The binder covers a mostly helical patch on an aromatic-ring-hydroxylating dioxygenase from Gammaproteobacteria bacterium BRH_c0. Aromatic and methionine side chains sit there among charged and polar ones, with strand and loop residues alongside. The binder is an antibody Fv, numbered sequentially along each chain, VH and VL.

Target sequence: MTNLAVEKPDNLAPHTDRIAVGSPLYNQIVEHLYDEAALLDNLDLRTWQKSFTDDILYQAPVQITGRKSERLPKKRQMMHLFENYFSMEMRIHKVHDTAVCWAEEPRSRTRRLITNIRAWKTETENELSVVSYFLIPRNRFESNEYQILSGERQDRFRLIDGELKLARRNIILDMSVLSMPNLAIFL

Starting binder: VH: QVQLVQSGSEVKKPGASVKVSCKASGYTFTDYIISWVRQAPGQGLEWMGWIYPKVDYEKYGNNLQGRVTVTTDTSTATAYMEVRSLTSDDTAVYYCARDDNPNYEGDGGVWGQGTLVTVSS VL: DVVMTQSPLSLPVTLGQPASISCRSSQSLKPSRFNRPLNWFQQRPGQSPRRLIYKISNRSSGVPDRFSGSGSGTTFTLKISRVEAEDVGIYYCMQAKELPYTFGQGTKVEIK

Computed backbone of the complex, before any changes:
């Protein structure tokens, strides 16, 4: 069982079945994304994980910004992250282990701004396609650094018993930035 | 075709350290947890810890008193286990084992051939 | 630590007959989708251990269907429906619900 490089995002948005801005379903999606951002900013990762489907795929391909002749072959696209439910759970456990060791050190702060939310129904009755932009200023107290991370999320949500569950998240970062530890880049 | 090949046997004096290597081949190294288990002569099995290379996240047995470190080198597909401050109670065969990939249940259970570490004065 | 207690510690068997090994834990081992609360291993003479059963009752790849696992809570059983000569060795249960993971003492199976 070999994990080959992903050539394209697993999550495609069908642009012909738009969920209208301001509709009850659109408002539910926005509320969910805002609540999610609050959970992530507060490192309430265990509550966040309850919103995953069992078959979640969470990925962030590396974006190649050079000339086309300098890009990697399509079938070996580089990945910042490529996660399923178990690997996400392990990353969450690792963050909490590290956070317990920070009892006497200041933590970083993030303020996730989620905007430009567009949503569509999909070919699957209980699944929705959602695209959002993010802007995440991060203040690292101990290093006196201020960092900004931006990009786009391409999500698939499933409605299960009236609740939105994250099934797919494909993250497109605006830059190939290696200055943020992956523990601070749950997007 | 999946193989785990361990480094050869070692003789150590009390107080020394030992580092056992476990070279993996035939699969995607980072997708699987590597566990370390030891077996003292004539005794049962004792779990020592594991590492998940994809996340670089490891856990250890409590009775090892912080003397064990597991690491990996993903470029060579090799796992390492180091035991420090050896005593005669650490004389054992040390095994590495590939556990399941959590997404592909049932394909775990490949073990290395074992590495005998003898601690004597 | 969770203490795993196997019985019997020595099990002489007759070829072609069933055999059963019991394993008891000091704490309840409730499964979840991502832990492997109770597992069984076989170590043939002179060989590395191999996993027979994971998650109480699931056979690992390549394990004959004469091996089965069952149990819940604190009591678990490995059964061999028809013992064959190659089944000689030491059998261990292991809990992987809580750290540190712990093994039973082992049960030596030998042909009488």

All structures and binding effects here are computed rather than measured, and may be mistaken.

At the start, VH CDR-H2 lies along the target's helix from F86 to D97, CDR-H3 meets N84 and F86, and VL CDR-L1 reaches D54, Y85 and F86. Each round tests a mutation against the parent sequence, the best design up to that point.

## Round 1: VH Y52

Q: VH Y52, in CDR-H2, rests against the target's F86, S87 and M90. Is the target predicted to be bound less tightly after Y52→A?

A: Yes, far less tightly. Alanine reaches only M90, and nearby VH K54 also loses its contact with S87. The tyrosine ring probably covers a stretch of helix that a methyl group cannot span. Y52 stays.

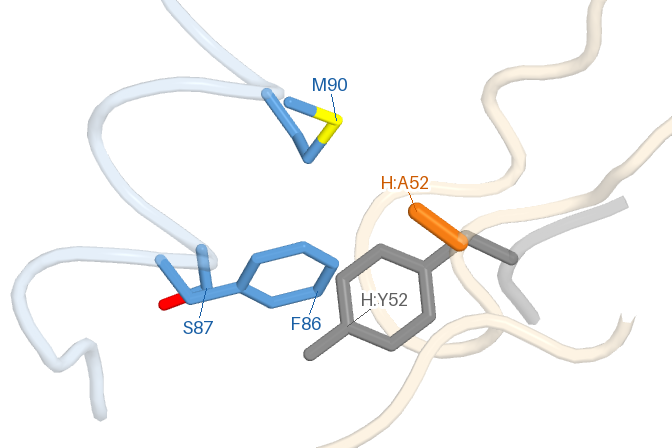
VH Y52→A beside F86, S87 and M90, with the old side chain gray, the new one orange and target residues blue. Dashes in these pictures mark polar contacts in a single prediction; a bond that most other predictions lack is treated as absent in the text.

## Round 2: VH D56

Q: VH D56, also in CDR-H2, hydrogen-bonds through its backbone to the target's K94. Were the binder to carry D56→Q, how would it fare?

A: Likely on par with the parent sequence. The binder settles differently, but glutamine keeps the same bond. Since the main chain makes it, the negative charge seems dispensable. The mutation is not kept.

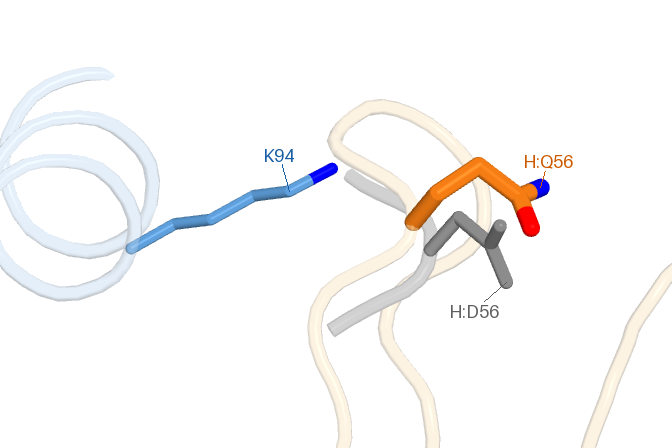
VH D56→Q with the target's K94.

## Round 3: VL K97

Q: VL K97, in CDR-L3, has no lasting contact with the target. Where does K97→S belong: stronger binder, weaker binder or no change?

A: Stronger binder, by prediction. Serine makes no lasting contact either, but the Fv repositions and VH V55 gains contact with the target's S87. The benefit appears indirect, perhaps because removing a long, charged side chain changes how the loops sit. K97→S joins the parent sequence.

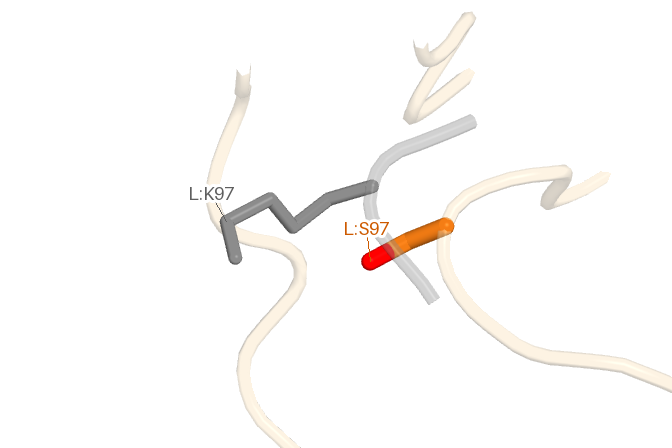
VL K97→S, with no target residue near enough to be drawn.

## Round 4: VL P100

Q: VL P100, further along CDR-L3, does not steadily touch the target. What does P100→L do to binding?

A: It strengthens predicted binding. The leucine itself forms no steady contact, yet the binder's placement changes: VL L99 now meets the target's H93, and VH N103 lies against N84. Proline restricts the backbone, so replacing it may let the loop present L99 to the helix. P100→L is carried forward alongside K97→S.

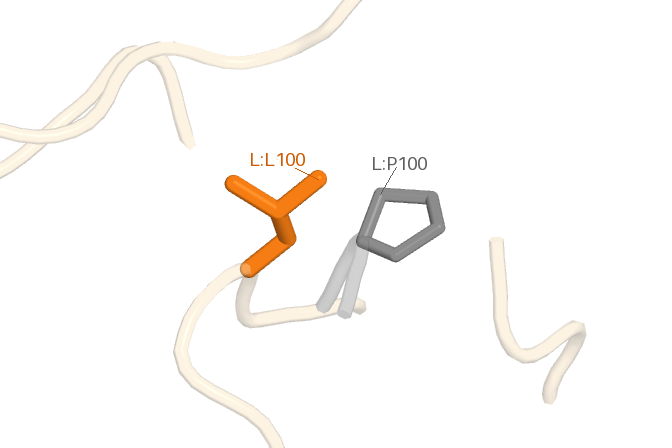
VL P100→L, too distant from the target for any of its residues to appear.

## Round 5: VL R33

Q: VL R33, in CDR-L1, leans on the target's loop residue D54 and forms a salt bridge with it. What affinity change is expected for R33→K?

A: None to speak of. Lysine preserves both the contact and the salt bridge, suggesting that either long, positive side chain suits this acid. The parent sequence keeps arginine.

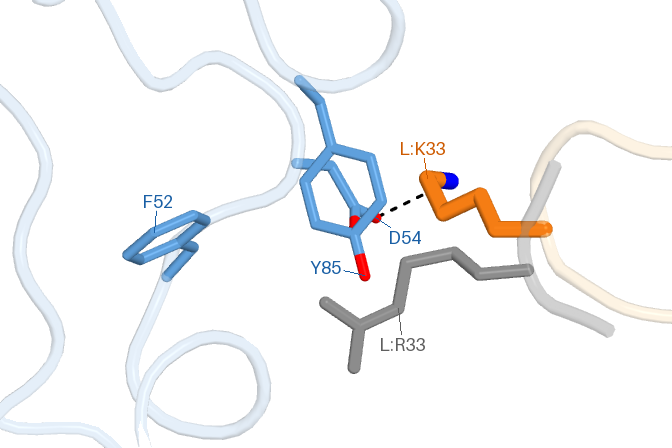
VL R33→K near the target's F52, D54 and Y85.

## Round 6: VH D56

Q: The parent sequence still has VH D56, with its backbone bond to the target's K94. Will the modelled grip loosen after D56→Y?

A: No, it is about equally tight. Tyrosine retains the bond and adds no steady contact, so its ring seems to be tolerated without being used. Aspartate remains.

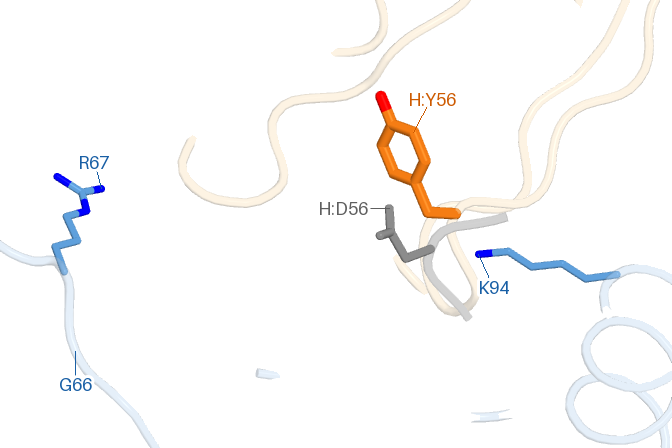
VH D56→Y with the target's G66, R67 and K94.

## Round 7: VH P102

Q: VH P102, in CDR-H3, sits against the ring of the target's F86. How would a binder carrying P102→V compare with the parent sequence?

A: Probably about level. Valine, similarly compact and nonpolar, still touches F86. Elsewhere VL L99 gains the target's M90 while VH N103 loses its packing against N84, and these changes may offset each other. Proline stays.

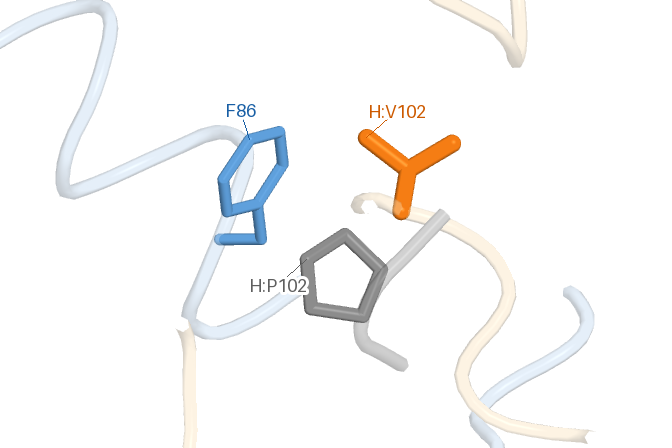
VH P102→V beside the target's F86, with the old binder superimposed on the new pose.

## Round 8: VH Y57

Q: VH Y57, in CDR-H2, lies across the target's M90, H93, K94 and D97, and hydrogen-bonds to D97. Does Y57→M give a stronger binder, a weaker binder or no change?

A: A weaker binder, as modelled. Methionine still touches M90, H93 and K94 but loses D97 altogether, and a new contact between VL L99 and M90 does not make up for it. The likely cost is tyrosine's hydroxyl, a good donor for a carboxylate, though the flat ring may matter too. Y57 is retained.

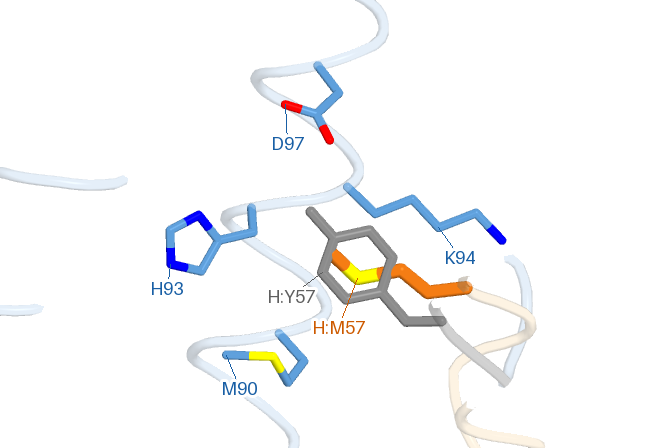
VH Y57→M among the target's M90, H93, K94 and D97.

## Round 9: VH K54

Q: In the current parent sequence, VH K54 of CDR-H2 hydrogen-bonds to the backbone of the target's F82 and runs alongside E83 and S87. Its own backbone bonds to R91. What does K54→N do to binding?

A: It is predicted to weaken binding. Asparagine only grazes these residues, and the hydrogen bonds disappear. It is probably too short to bridge from helix to strand as lysine does, and it lacks a positive charge to complement E83. Lysine stays.

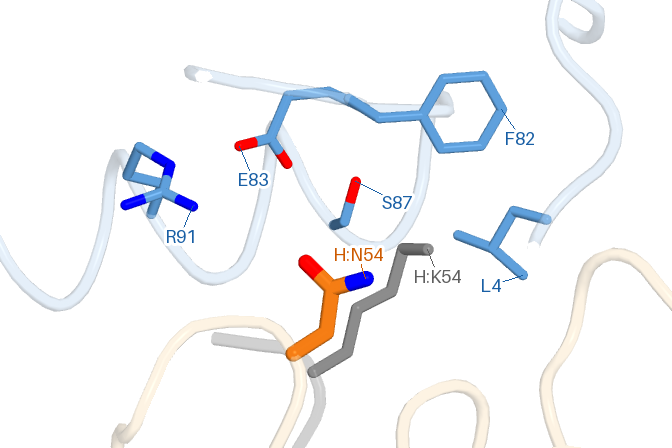
VH K54→N near the target's F82, E83, S87 and R91.

## Round 10: VH D56

Q: VH D56 continues to meet the target's K94 through its main chain. What affinity change should we expect from D56→E?

A: Essentially none is predicted. Glutamate lengthens the acid, but the backbone bond remains the only steady contact. With glutamine and tyrosine behaving alike, side-chain identity seems to count for little here. The parent sequence is unchanged.

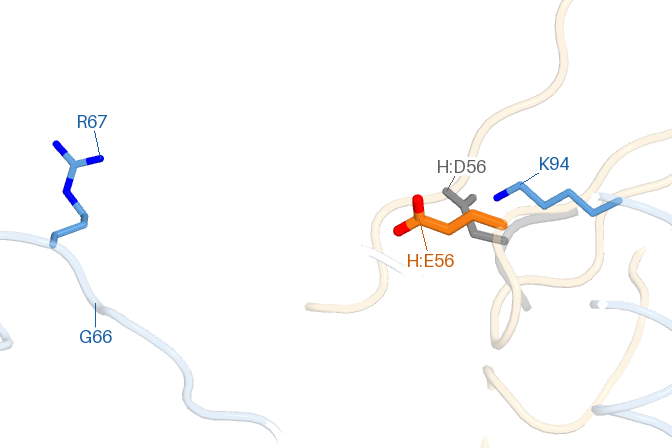
VH D56→E with the target's G66, R67 and K94.

## Round 11: VH I33

Q: VH I33, in CDR-H1, makes a nonpolar contact with the target's F86. Will the target be held less tightly after I33→L?

A: No, about as tightly in the prediction. Leucine touches F86 too, and the ring apparently accepts either branching pattern in a side chain of this size. Isoleucine is kept.

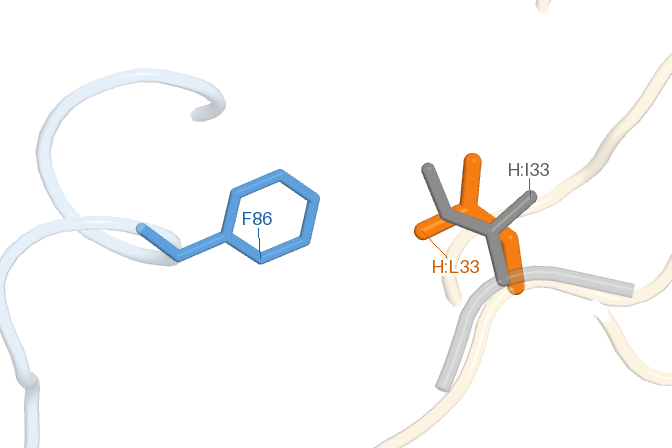
VH I33→L beside the target's F86.

## Round 12: VH P102

Q: VH P102 still adjoins the target's F86. Were the binder to carry P102→G, how would it fare?

A: Likely much like the parent sequence. Glycine only brushes F86, and the Fv moves. As with valine, VL L99 picks up M90 and VH N103 gives up its packing against N84. Since the side chain can go at no evident cost, its contact with F86 probably contributes little. The mutation is set aside.

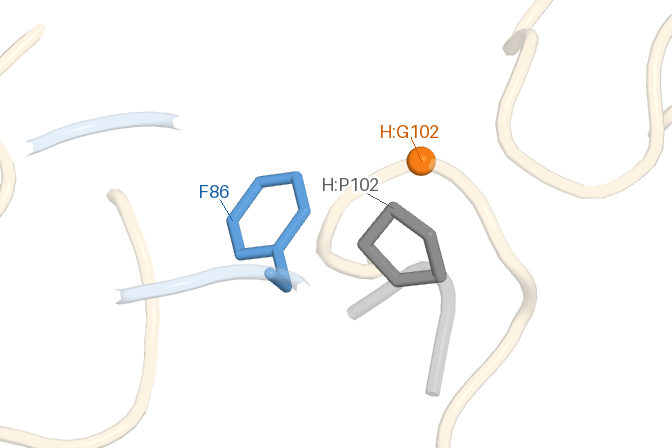
VH P102→G beside the target's F86.

## Round 13: VH K54

Q: VH K54 touches the target's E83 and S87 and is hydrogen-bonded to F82 and R91. Into which bin does K54→T fall: stronger, weaker or unchanged?

A: Weaker, the prediction says. Threonine makes only glancing contact with S87 and R91, and no longer reaches F82 or E83. As with asparagine, a short, neutral side chain seems unable to replace lysine, although neither variant separates length from charge. K54 remains.

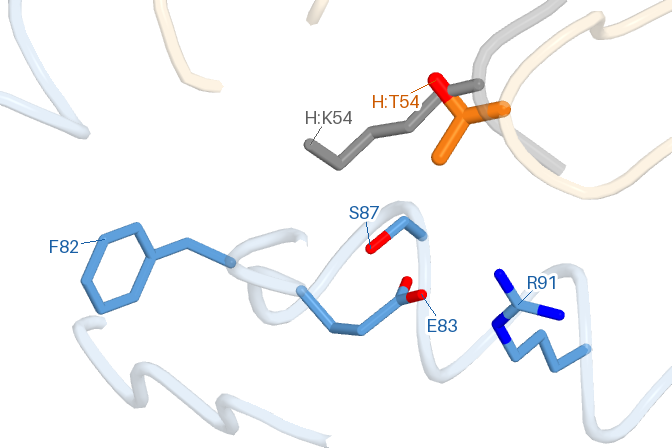
VH K54→T near the target's F82, E83, S87 and R91.

## Round 14: VH E58

Q: VH E58 belongs to CDR-H2 but makes no persistent contact with the target. What does E58→D do to binding?

A: Nothing notable; predicted binding holds steady. Aspartate keeps the charge and likewise finds no lasting partner, so shortening the side chain presumably disturbs little. Glutamate stays.

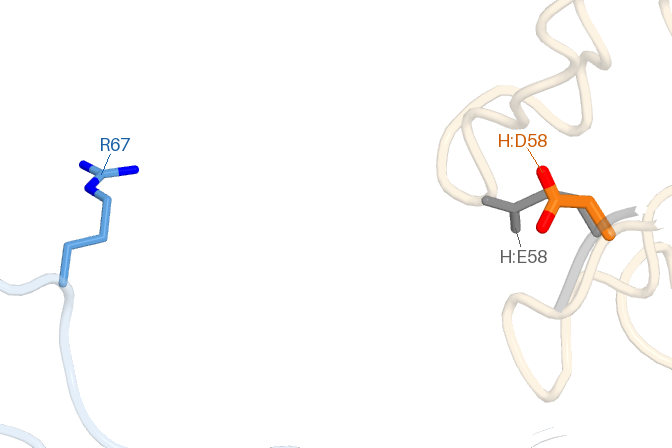
VH E58→D with the target's R67.

## Round 15: VH V55

Q: VH V55, in CDR-H2, nestles against the target's S87, M90 and R91, and its backbone hydrogen-bonds to K94. What is the expected affinity change for V55→W?

A: An increase. Tryptophan keeps M90, R91 and the bond to K94, extends to E83 and the loop residue L183, and hydrogen-bonds to the backbone of S87. VH K54 also gains a hydrogen bond to S87. The indole probably fills space that valine leaves open, offering both a broad nonpolar face and an NH donor. V55→W enters the parent sequence.

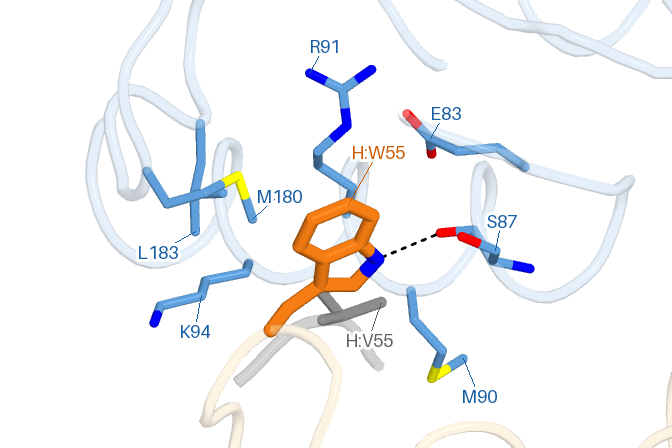
VH V55→W among the target's E83, S87, M90, R91, K94 and L183.

## What the target wants

The best design combines VL K97→S, VL P100→L and VH V55→W. It is predicted to bind far better than the starting Fv, and its interface is modelled with confidence.

Final binder: VH: QVQLVQSGSEVKKPGASVKVSCKASGYTFTDYIISWVRQAPGQGLEWMGWIYPKWDYEKYGNNLQGRVTVTTDTSTATAYMEVRSLTSDDTAVYYCARDDNPNYEGDGGVWGQGTLVTVSS VL: DVVMTQSPLSLPVTLGQPASISCRSSQSLKPSRFNRPLNWFQQRPGQSPRRLIYKISNRSSGVPDRFSGSGSGTTFTLKISRVEAEDVGIYYCMQASELLYTFGQGTKVEIK

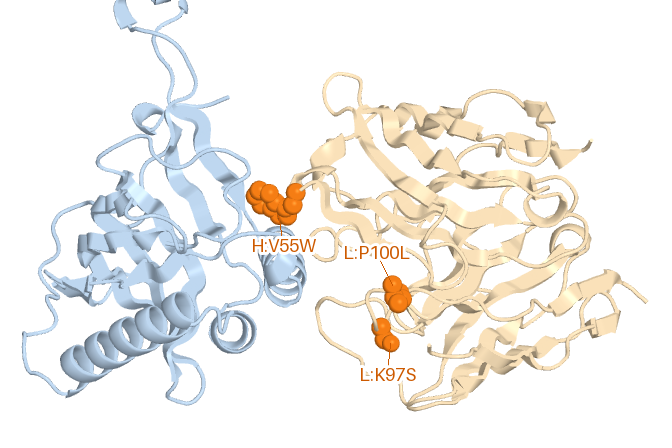
The final complex, with the target pale blue, the binder pale orange and side chains that differ from the start as orange spheres.

The predictions favor large side chains in VH CDR-H2 that combine packing with hydrogen bonding. They prefer tyrosine at VH 52 over the target's F86, S87 and M90, and lysine at VH 54 reaching the backbone of F82. Tryptophan suits VH 55, among E83, M90, R91 and L183, and tyrosine suits VH 57, bonded to D97. VH K59 also forms a salt bridge with D97, though no round tests it.

Around this core, arginine or lysine at VL 33 serves the target's D54, and isoleucine or leucine at VH 33 serves F86. VH 56, 58 and 102 accept the substitutions tried without predicted gain. In VL CDR-L3, serine at 97 and leucine at 100 are favored, apparently for how they seat the binder.

What the predictions disfavor is giving up reach in CDR-H2: asparagine or threonine at VH 54, methionine at VH 57 and, above all, alanine at VH 52.